The target is a single-stranded DNA-binding protein from the Terrabacteria group, a kind of protein that coats and protects exposed DNA strands. Its site is a small turn between strands, flanked by a tryptophan and several charged side chains. The binder is a nanobody, numbered sequentially like the target rather than by an antibody scheme. All structures and binding effects here are computed, and none is measured.

Target sequence: MSVNRVVLVGRLTRDPEMRYTPSGVPVTQFGLAVNRFTRNEQGDYDVDFFNIVVWRKTAEFVSQYAKKGRLIAVDGRLQTRSWIDQTSGQKRSVVEIVGENVQLLDRRPDEADVQGAEPAEVPVSVVSTEAMADLPPTHEDVDPYEEDPFAEE

Starting binder: QVQLVESGGGLVQAGGSLRLSCAASGRTEEIKTQGWFRQAQGKEREFVATIFLEDGETYYTNSVKGRFTISRDDATNTVYLQMNSLKPEDTAIYYCAASVPDDDDMPDYDDTTIYWGQGTQVTVSS

Structure prediction before any mutation:
Amino acid sequence: MSVNRVVLVGRLTRDPEMRYTPSGVPVTQFGLAVNRFTRNEQGDYDVDFFNIVVWRKTAEFVSQYAKKGRLIAVDGRLQTRSWIDQTSGQKRSVVEIVGENVQLLDRRPDEADVQGAEPAEVPVSVVSTEAMADLPPTHEDVDPYEEDPFAEE
Amino acid sequence: QVQLVESGGGLVQAGGSLRLSCAASGRTEEIKTQGWFRQAQGKEREFVATIFLEDGETYYTNSVKGRFTISRDDATNTVYLQMNSLKPEDTAIYYCAASVPDDDDMPDYDDTTIYWGQGTQVTVSS
Repeated sequence: MSVNRVVLVGRLTRDPEMRYTPSGVPVTQFGLAVNRFTRNEQGDYDVDFFNIVVWRKTAEFVSQYAKKGRLIAVDGRLQTRSWIDQTSGQKRSVVEIVGENVQLLDRRPDEADVQGAEPAEVPVSVVSTEAMADLPPTHEDVDPYEEDPFAEE
Repeated sequence: QVQLVESGGGLVQAGGSLRLSCAASGRTEEIKTQGWFRQAQGKEREFVATIFLEDGETYYTNSVKGRFTISRDDATNTVYLQMNSLKPEDTAIYYCAASVPDDDDMPDYDDTTIYWGQGTQVTVSS
């Protein structure tokens, strides 16, 4: 038996939505943002984005309890998926991360006891679990913040 | 290679019950899920309920949770949908479906062969 295990800790890039395949199988796909330790030209830390696929009960769990910006741990495996591109005739492949277990690592505001104001003063989606103030998130592909403003704003 | 035959549809008043049956025949050993979909007039076919044959886990679309129950008889490869507390909105053609994933180790979103029955009409009058 071979070894194929992936463990990632990161934050969801959007609210996941569960859907059913044409055969009625629950599936949820979501993006996971994982910070690197290196900075880009703007002084932000680089960010890797991974696409995670979860099935059945894990898909229900994620769709119900994980929201954009939540810090989670994903334990699963890598899987290649290949096909022939109908336009080019070339074989294409992608590597997928199939999540087998998902753990919520931070407390949602509505899960905490009465905390008064915000549970955290800094935006959770900007601050990684390792670093604060000095280490803004970064990305490897030019613009992880094209959807979001720069960390300075 | 898998044939599905539905039965049990009909006309029922709101609040009533119906039980649909779907018998599978042919190469049934490869089936991983059996389930029900429905299509109301003018709408796309939508998922209703499914059961996984390996472990018996069931899943339901939200609008039928608590009212519909899917079950299966392994000996006859027959799936049932018990529909209780029926509403006029449940009126549709109900299709039985069986799926055979191409990858036995891991279901894939795009790699499933689906066999369909011909459908049975369920009409719920108000």

In the starting model, the binder's framework residues F37, F47 and Y60 meet the target's Y20 to G24 stretch. CDR2 faces the target's R56 and K57, while CDR3 reaches toward W55, Q79 and E96. This design is the first running best.

The first mutant combines Y to Q at position 59 with D to W at position 110. In CDR2, Y59 lies against the target's P26, R56, K57 and E60 and hydrogen-bonds to the K57 backbone, while D110 in CDR3 grazes the target's R81. Swapping in this pair is predicted to leave a weaker binder. The mutant has no reliable placement on the target. Losing the broad tyrosine ring is a plausible cause, but the added tryptophan may also matter.

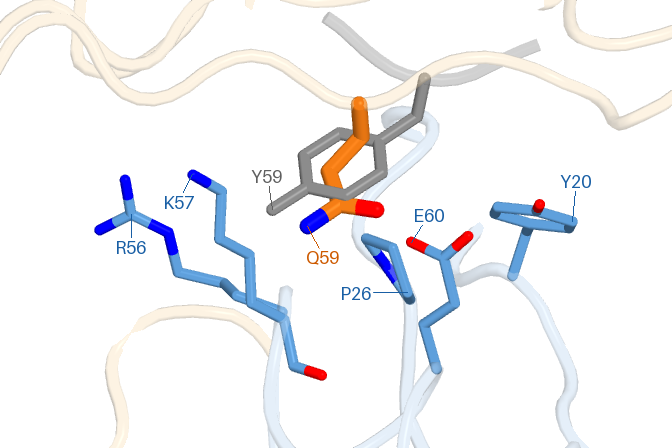
Y to Q at position 59 near the target's P26, R56, K57 and E60, with the old side chain gray, the new one orange and target residues blue. Throughout, dashed lines are the polar contacts of just the one model drawn; the text goes by what most predictions agree on, which may be fewer bonds.

T to S at position 33 alters a CDR1 residue that only brushes the target's S23. As far as predicted binding goes, the mutation is detrimental, and the binding mode becomes uncertain. So faint a contact does not explain the loss, though the threonine methyl may help shape the binder's surface.

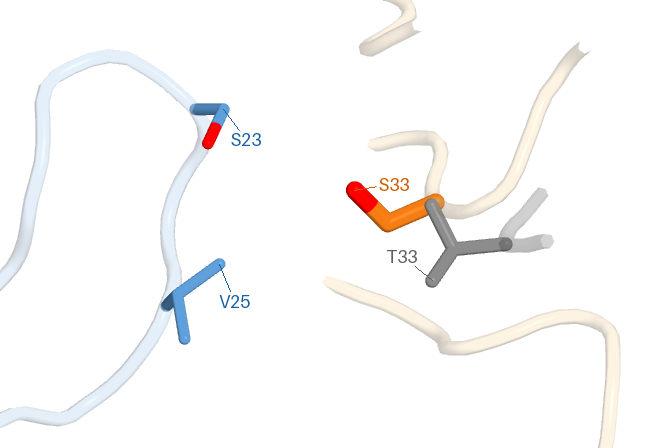
T to S at position 33, near the target's S23 and V25.

D to I at position 108 removes a CDR3 carboxylate close to the target's similarly charged E96. If this mutation is made, the binder is expected to bind about equally well. The pose shifts, bringing I108 and M106 against the target's W55 and Y109 against its R81. These gains apparently only offset what the rearrangement costs, and the starting design stays.

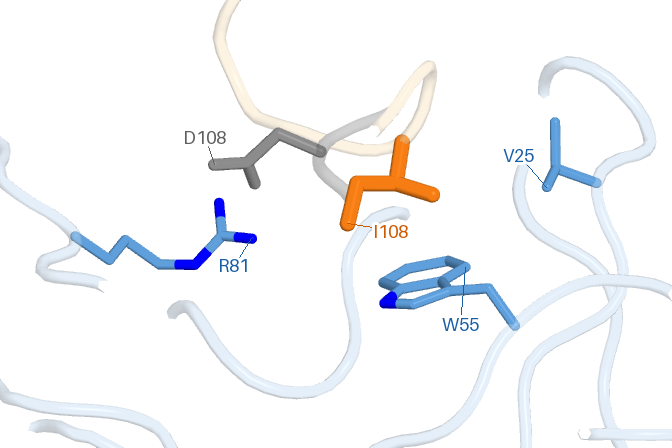
D to I at position 108, with the old binder laid onto the new pose near the target's V25, W55 and R81.

F to Y at position 52 adds a hydroxyl to a CDR2 ring that rests on the target's V25 and R56. In the model, this mutant engages the target less strongly than the running best does. No dependable complex emerges, perhaps because the hydroxyl finds neither room nor a hydrogen-bond partner.

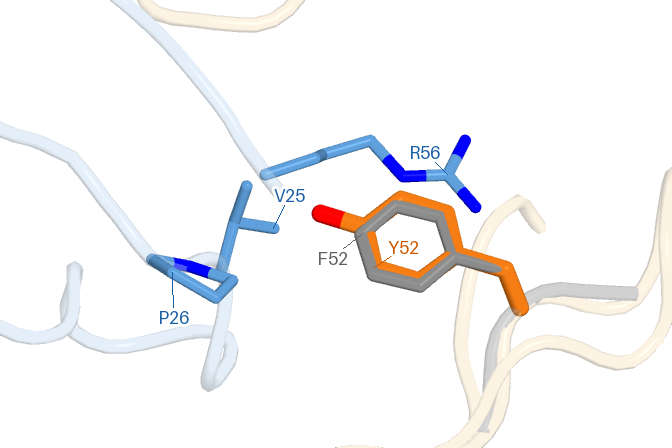
F to Y at position 52, laid onto the earlier pose near the target's V25, P26 and R56.

The next mutant pairs Y to L at position 59 with D to H at position 108, replacing the ring that spans the target's P26 and K57 and the acid near its E96. This binder is computed to bind more weakly than the running best, and its pose is unresolved. Since position 108 has tolerated one replacement, suspicion falls on leucine, which lacks tyrosine's flat face and hydroxyl, although histidine is not cleared.

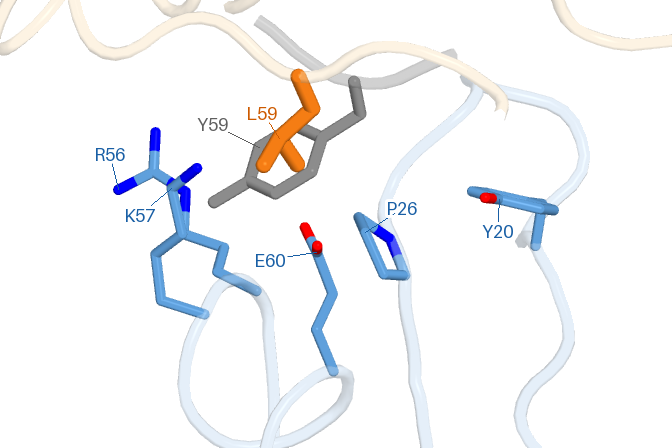
Y to L at position 59, near the target's P26, R56, K57 and E60.

I to V at position 114 shortens a CDR3 side chain that touches the target's P22 and S23. According to the prediction, this makes the binder better at holding the target. V114 keeps only the S23 contact, so added contact does not explain the gain; the smaller group may let the turn settle more comfortably. This mutant becomes the running best.

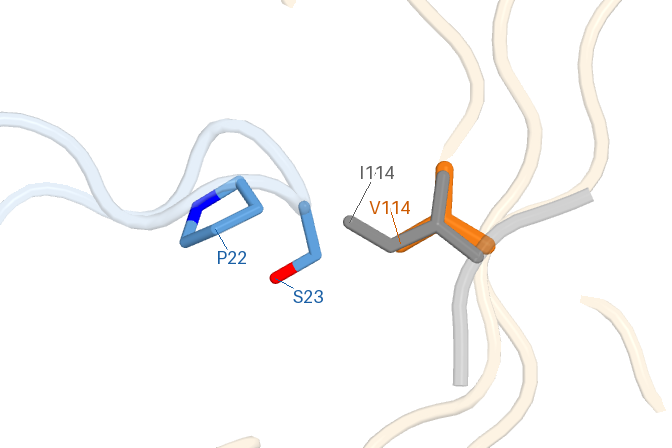
I to V at position 114, beside the target's P22 and S23.

E to S at position 57 changes a CDR2 residue that forms a salt bridge with the target's R56 and lies along K57. Swapping in serine is predicted to leave a far weaker binder, with no well-defined pose. A short, neutral side chain cannot make that bridge, which suggests that this basic patch needs an opposing charge.

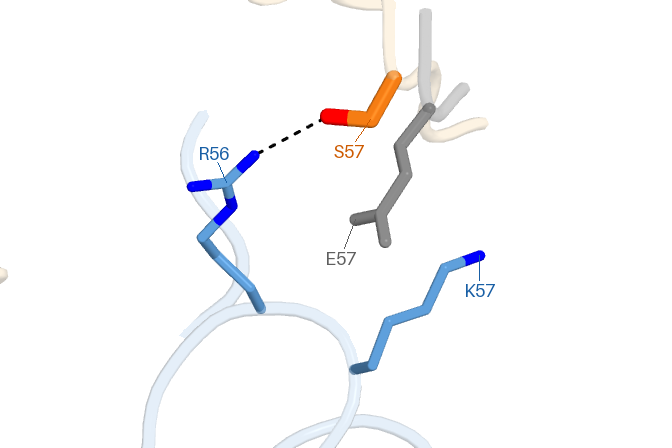
E to S at position 57, facing the target's R56 and K57.

D to R at position 110 reverses a charge that, in the running best, sits near the target's acidic E96. For predicted binding, the reversal is beneficial. R110 forms a salt bridge with E96 and lies against the target's W55 and R81. Turning repulsion into attraction, with a long side chain that can cover the indole, seems to outweigh the nearby positive charge of R81. R110 joins V114 in the running best.

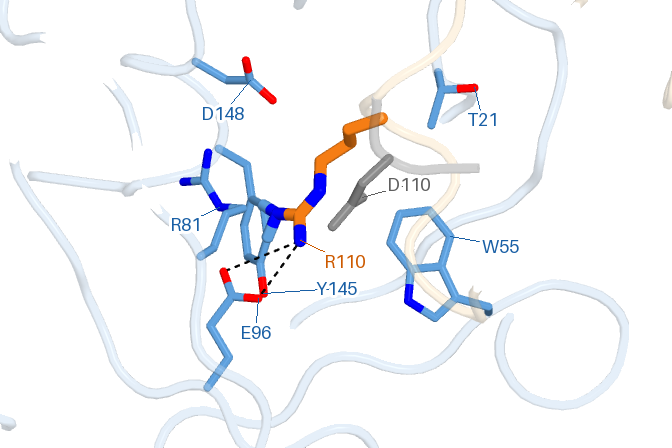
D to R at position 110, with the old binder laid onto the new pose near the target's W55, R81 and E96.

Y to L at position 109 replaces a CDR3 ring that now contacts the target's V25, W55 and R56 and hydrogen-bonds to R56. With this mutation, the binder is expected to bind much worse. L109 still reaches V25 and W55 but loses R56 entirely. Nonpolar contact alone appears insufficient where tyrosine can also engage the arginine.

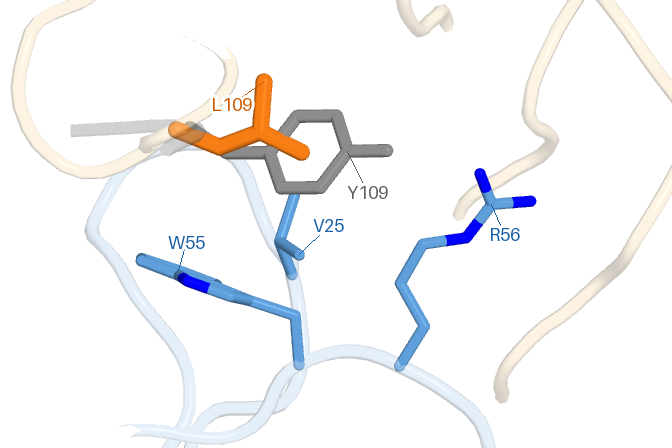
Y to L at position 109, among the target's V25, W55 and R56.

Y to Q at position 59 is now made alone. The tyrosine retains its earlier contacts and here also hydrogen-bonds to the target's R56. The mutant is modelled to engage the target far less strongly than the running best does, and cannot be placed with confidence. Glutamine can form hydrogen bonds too, so the ring's shape and reach probably matter.

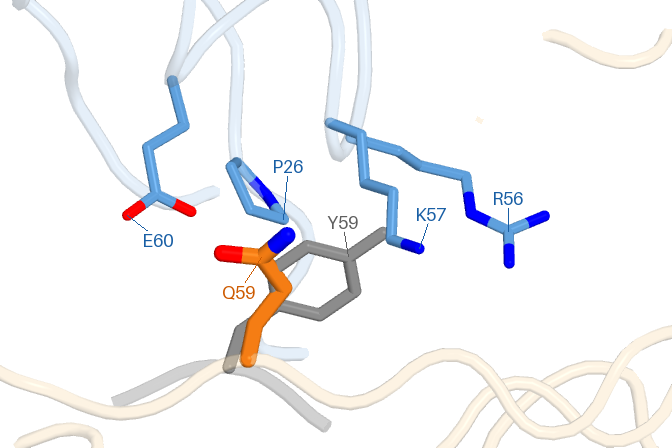
Y to Q at position 59, beside the target's P26, R56, K57 and E60.

Y to D at position 59 comes with Y to Q at position 109, replacing both tyrosines that hydrogen-bond to the target's R56. This binder is predicted to bind much more weakly than the running best. It finds no convincing pose. An extra acid near the basic patch apparently cannot make up for the missing rings, though each mutation's share is unknown.

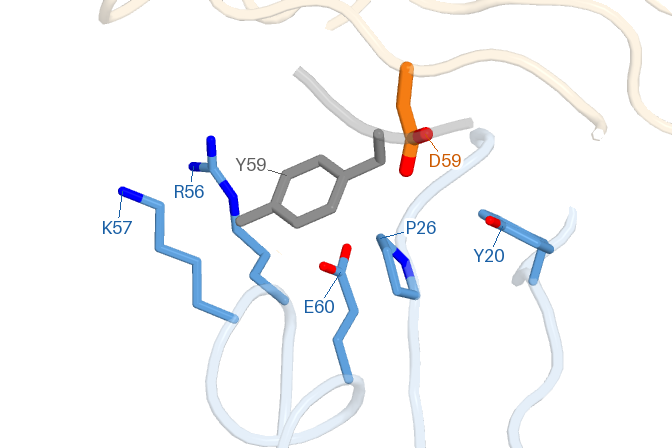
Y to D at position 59, near the target's P26, R56, K57 and E60.

F to Y at position 52 returns alongside Y to E at position 109. Both original rings touch the target's V25 and R56. The calculation makes this binder far worse at holding the target, with an indeterminate binding mode. Each position has already suffered from a single mutation, so both may contribute.

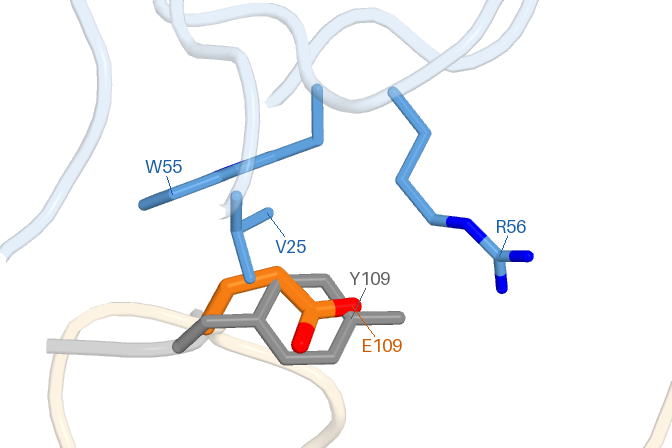
Y to E at position 109, near the target's V25, W55 and R56.

Y to Q at position 109 is next paired with R to K at position 110, changing the ring beside the target's W55 and R56 and the arginine bridged to its E96. Swapping these in is expected to leave a weaker binder. Q109 holds only V25, and K110 merely skims the target's Q79, R81 and E96. Elsewhere, the binder's F37 and F52 gain P22 and P26 respectively, and E57 bridges to K57. These additions seem unable to repay the loss of W55 and the E96 bridge.

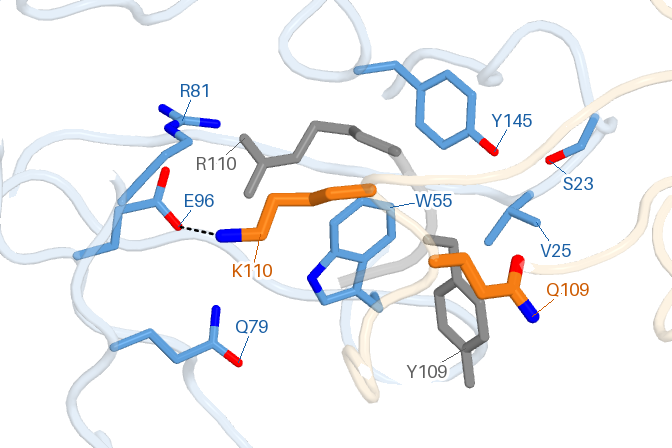
Y to Q at position 109 and R to K at position 110, near the target's V25, W55, R81 and E96.

S to V at position 99 enlarges a CDR3 residue lying against the target's S23. In terms of computed binding, this is strongly detrimental. V99 still meets S23, and the binder's F37 gains P22 and S23, but T33 loses a hydrogen bond to the S23 backbone and T50 leaves the target's G24. The branched side chain probably nudges the turn out of its seat.

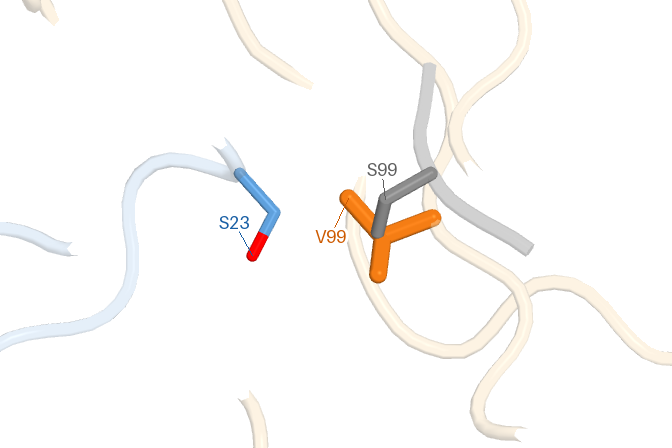
S to V at position 99, against the target's S23.

S to I at position 99 accompanies Y to H at position 109, altering the serine next to the target's S23 and the tyrosine bonded to its R56. If both are made, the binder is predicted to bind much worse. The model offers no trustworthy arrangement. Crowding at the turn and a shorter ring would both fit the earlier results, but cannot be separated here.

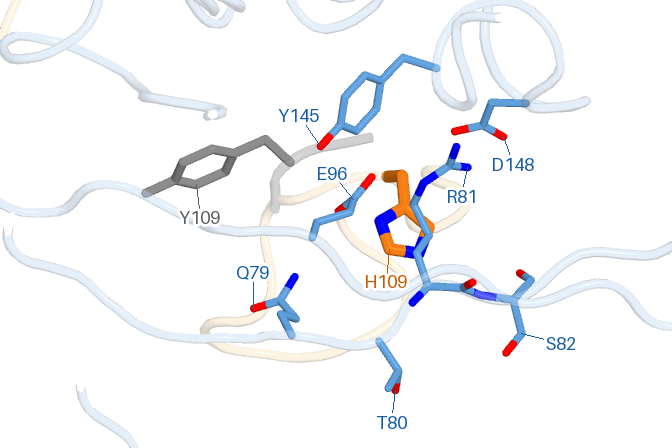
Y to H at position 109, laid onto the earlier pose with the target's Q79, R81 and E96 drawn.

D to E at position 55 and E to D at position 57 exchange the lengths of the CDR2 acids bridged to the target's R56; E57 also touches K57. In the prediction, this mutant engages the target more strongly than the running best does. Both salt bridges survive, and the binder's F37 gains the target's P22 and S23. Against that, D57 no longer lies along K57, T33 loses its backbone hydrogen bond, and the binder's K32 approaches the like-charged R56. The pair may fit the arginine better, though the contacts do not settle this. Both mutations are carried forward.

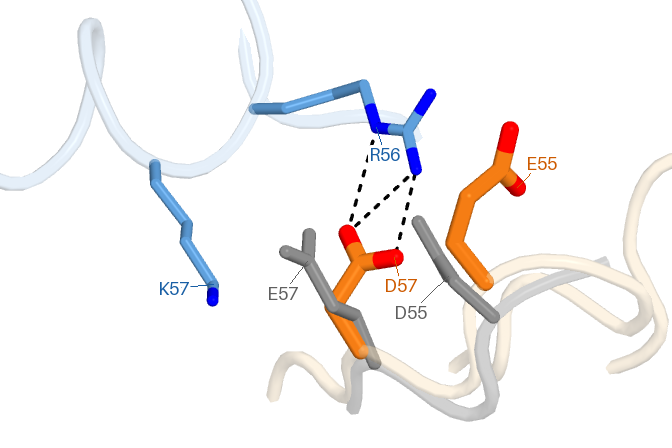
D to E at position 55 and E to D at position 57, near the target's R56 and K57.

T to L at position 50 is combined with D to N at position 57. In CDR2, T50 sits on the target's G24, while D57 bridges to R56. This binder is computed to bind far more weakly than the running best, without a credible pose. Neutralizing position 57 echoes the serine result, but leucine could also crowd the glycine.

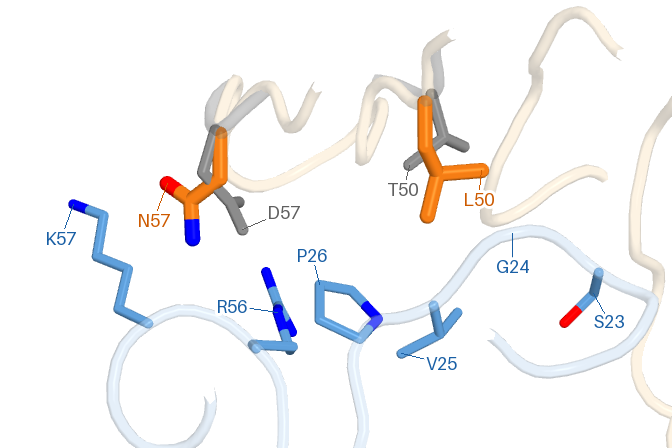
T to L at position 50 and D to N at position 57, laid onto the earlier pose near the target's G24 and R56.

M to H at position 106 and T to L at position 112 both fall in CDR3, where M106 now touches the target's R77 and T112 makes slight contact with S23. According to the prediction, the pair makes the binder better at holding the target. H106 has no lasting target contact, whereas L112 settles against S23. The binder's D108 trades a salt bridge with R81 for a hydrogen bond to Q79. Fuller cover of the turn may help, but neither mutation can be credited alone. Both are kept.

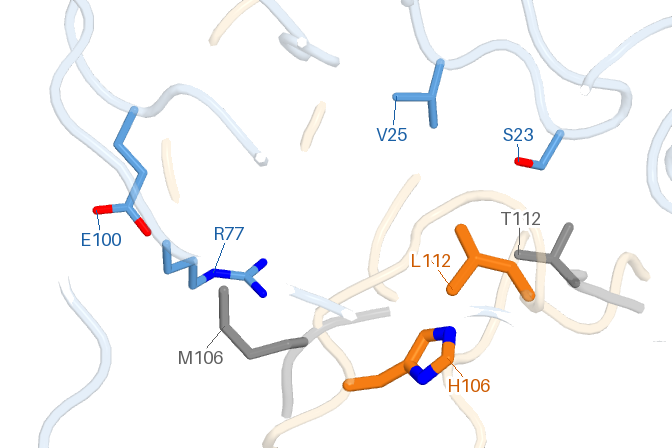
M to H at position 106 and T to L at position 112, near the target's S23, V25 and R77.

This last mutant is the best overall, carrying E55, D57, H106, R110, L112 and V114. It is predicted to bind far better than the starting design, with moderate confidence in the modelled interface.

Final binder: QVQLVESGGGLVQAGGSLRLSCAASGRTEEIKTQGWFRQAQGKEREFVATIFLEEGDTYYTNSVKGRFTISRDDATNTVYLQMNSLKPEDTAIYYCAASVPDDDDHPDYRDLTVYWGQGTQVTVSS

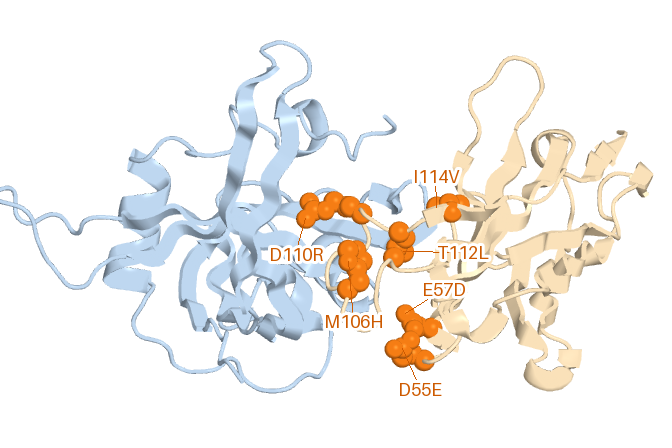
The whole final complex, with the target pale blue, the binder pale orange and side chains that differ from the start as orange spheres.

The predictions favor a binder that surrounds the target's R56 with acids and aromatic rings. They prefer E55 with D57, phenylalanine at position 52, and tyrosines at positions 59 and 109, which extend the contact to the target's P26, K57 and E60 on one side and V25 and W55 on the other. They also favor arginine at position 110, covering W55 and pairing with E96. Around the target's P22 to G24 turn, they favor a close fit, with small S99, threonine at position 33 and valine at position 114. F37, F47, T50 and L112 complete that surface, though their separate contributions are untested. The changes to avoid, on these predictions, are neutralizing position 57, replacing either tyrosine, adding a hydroxyl at position 52 and putting branched bulk at position 99.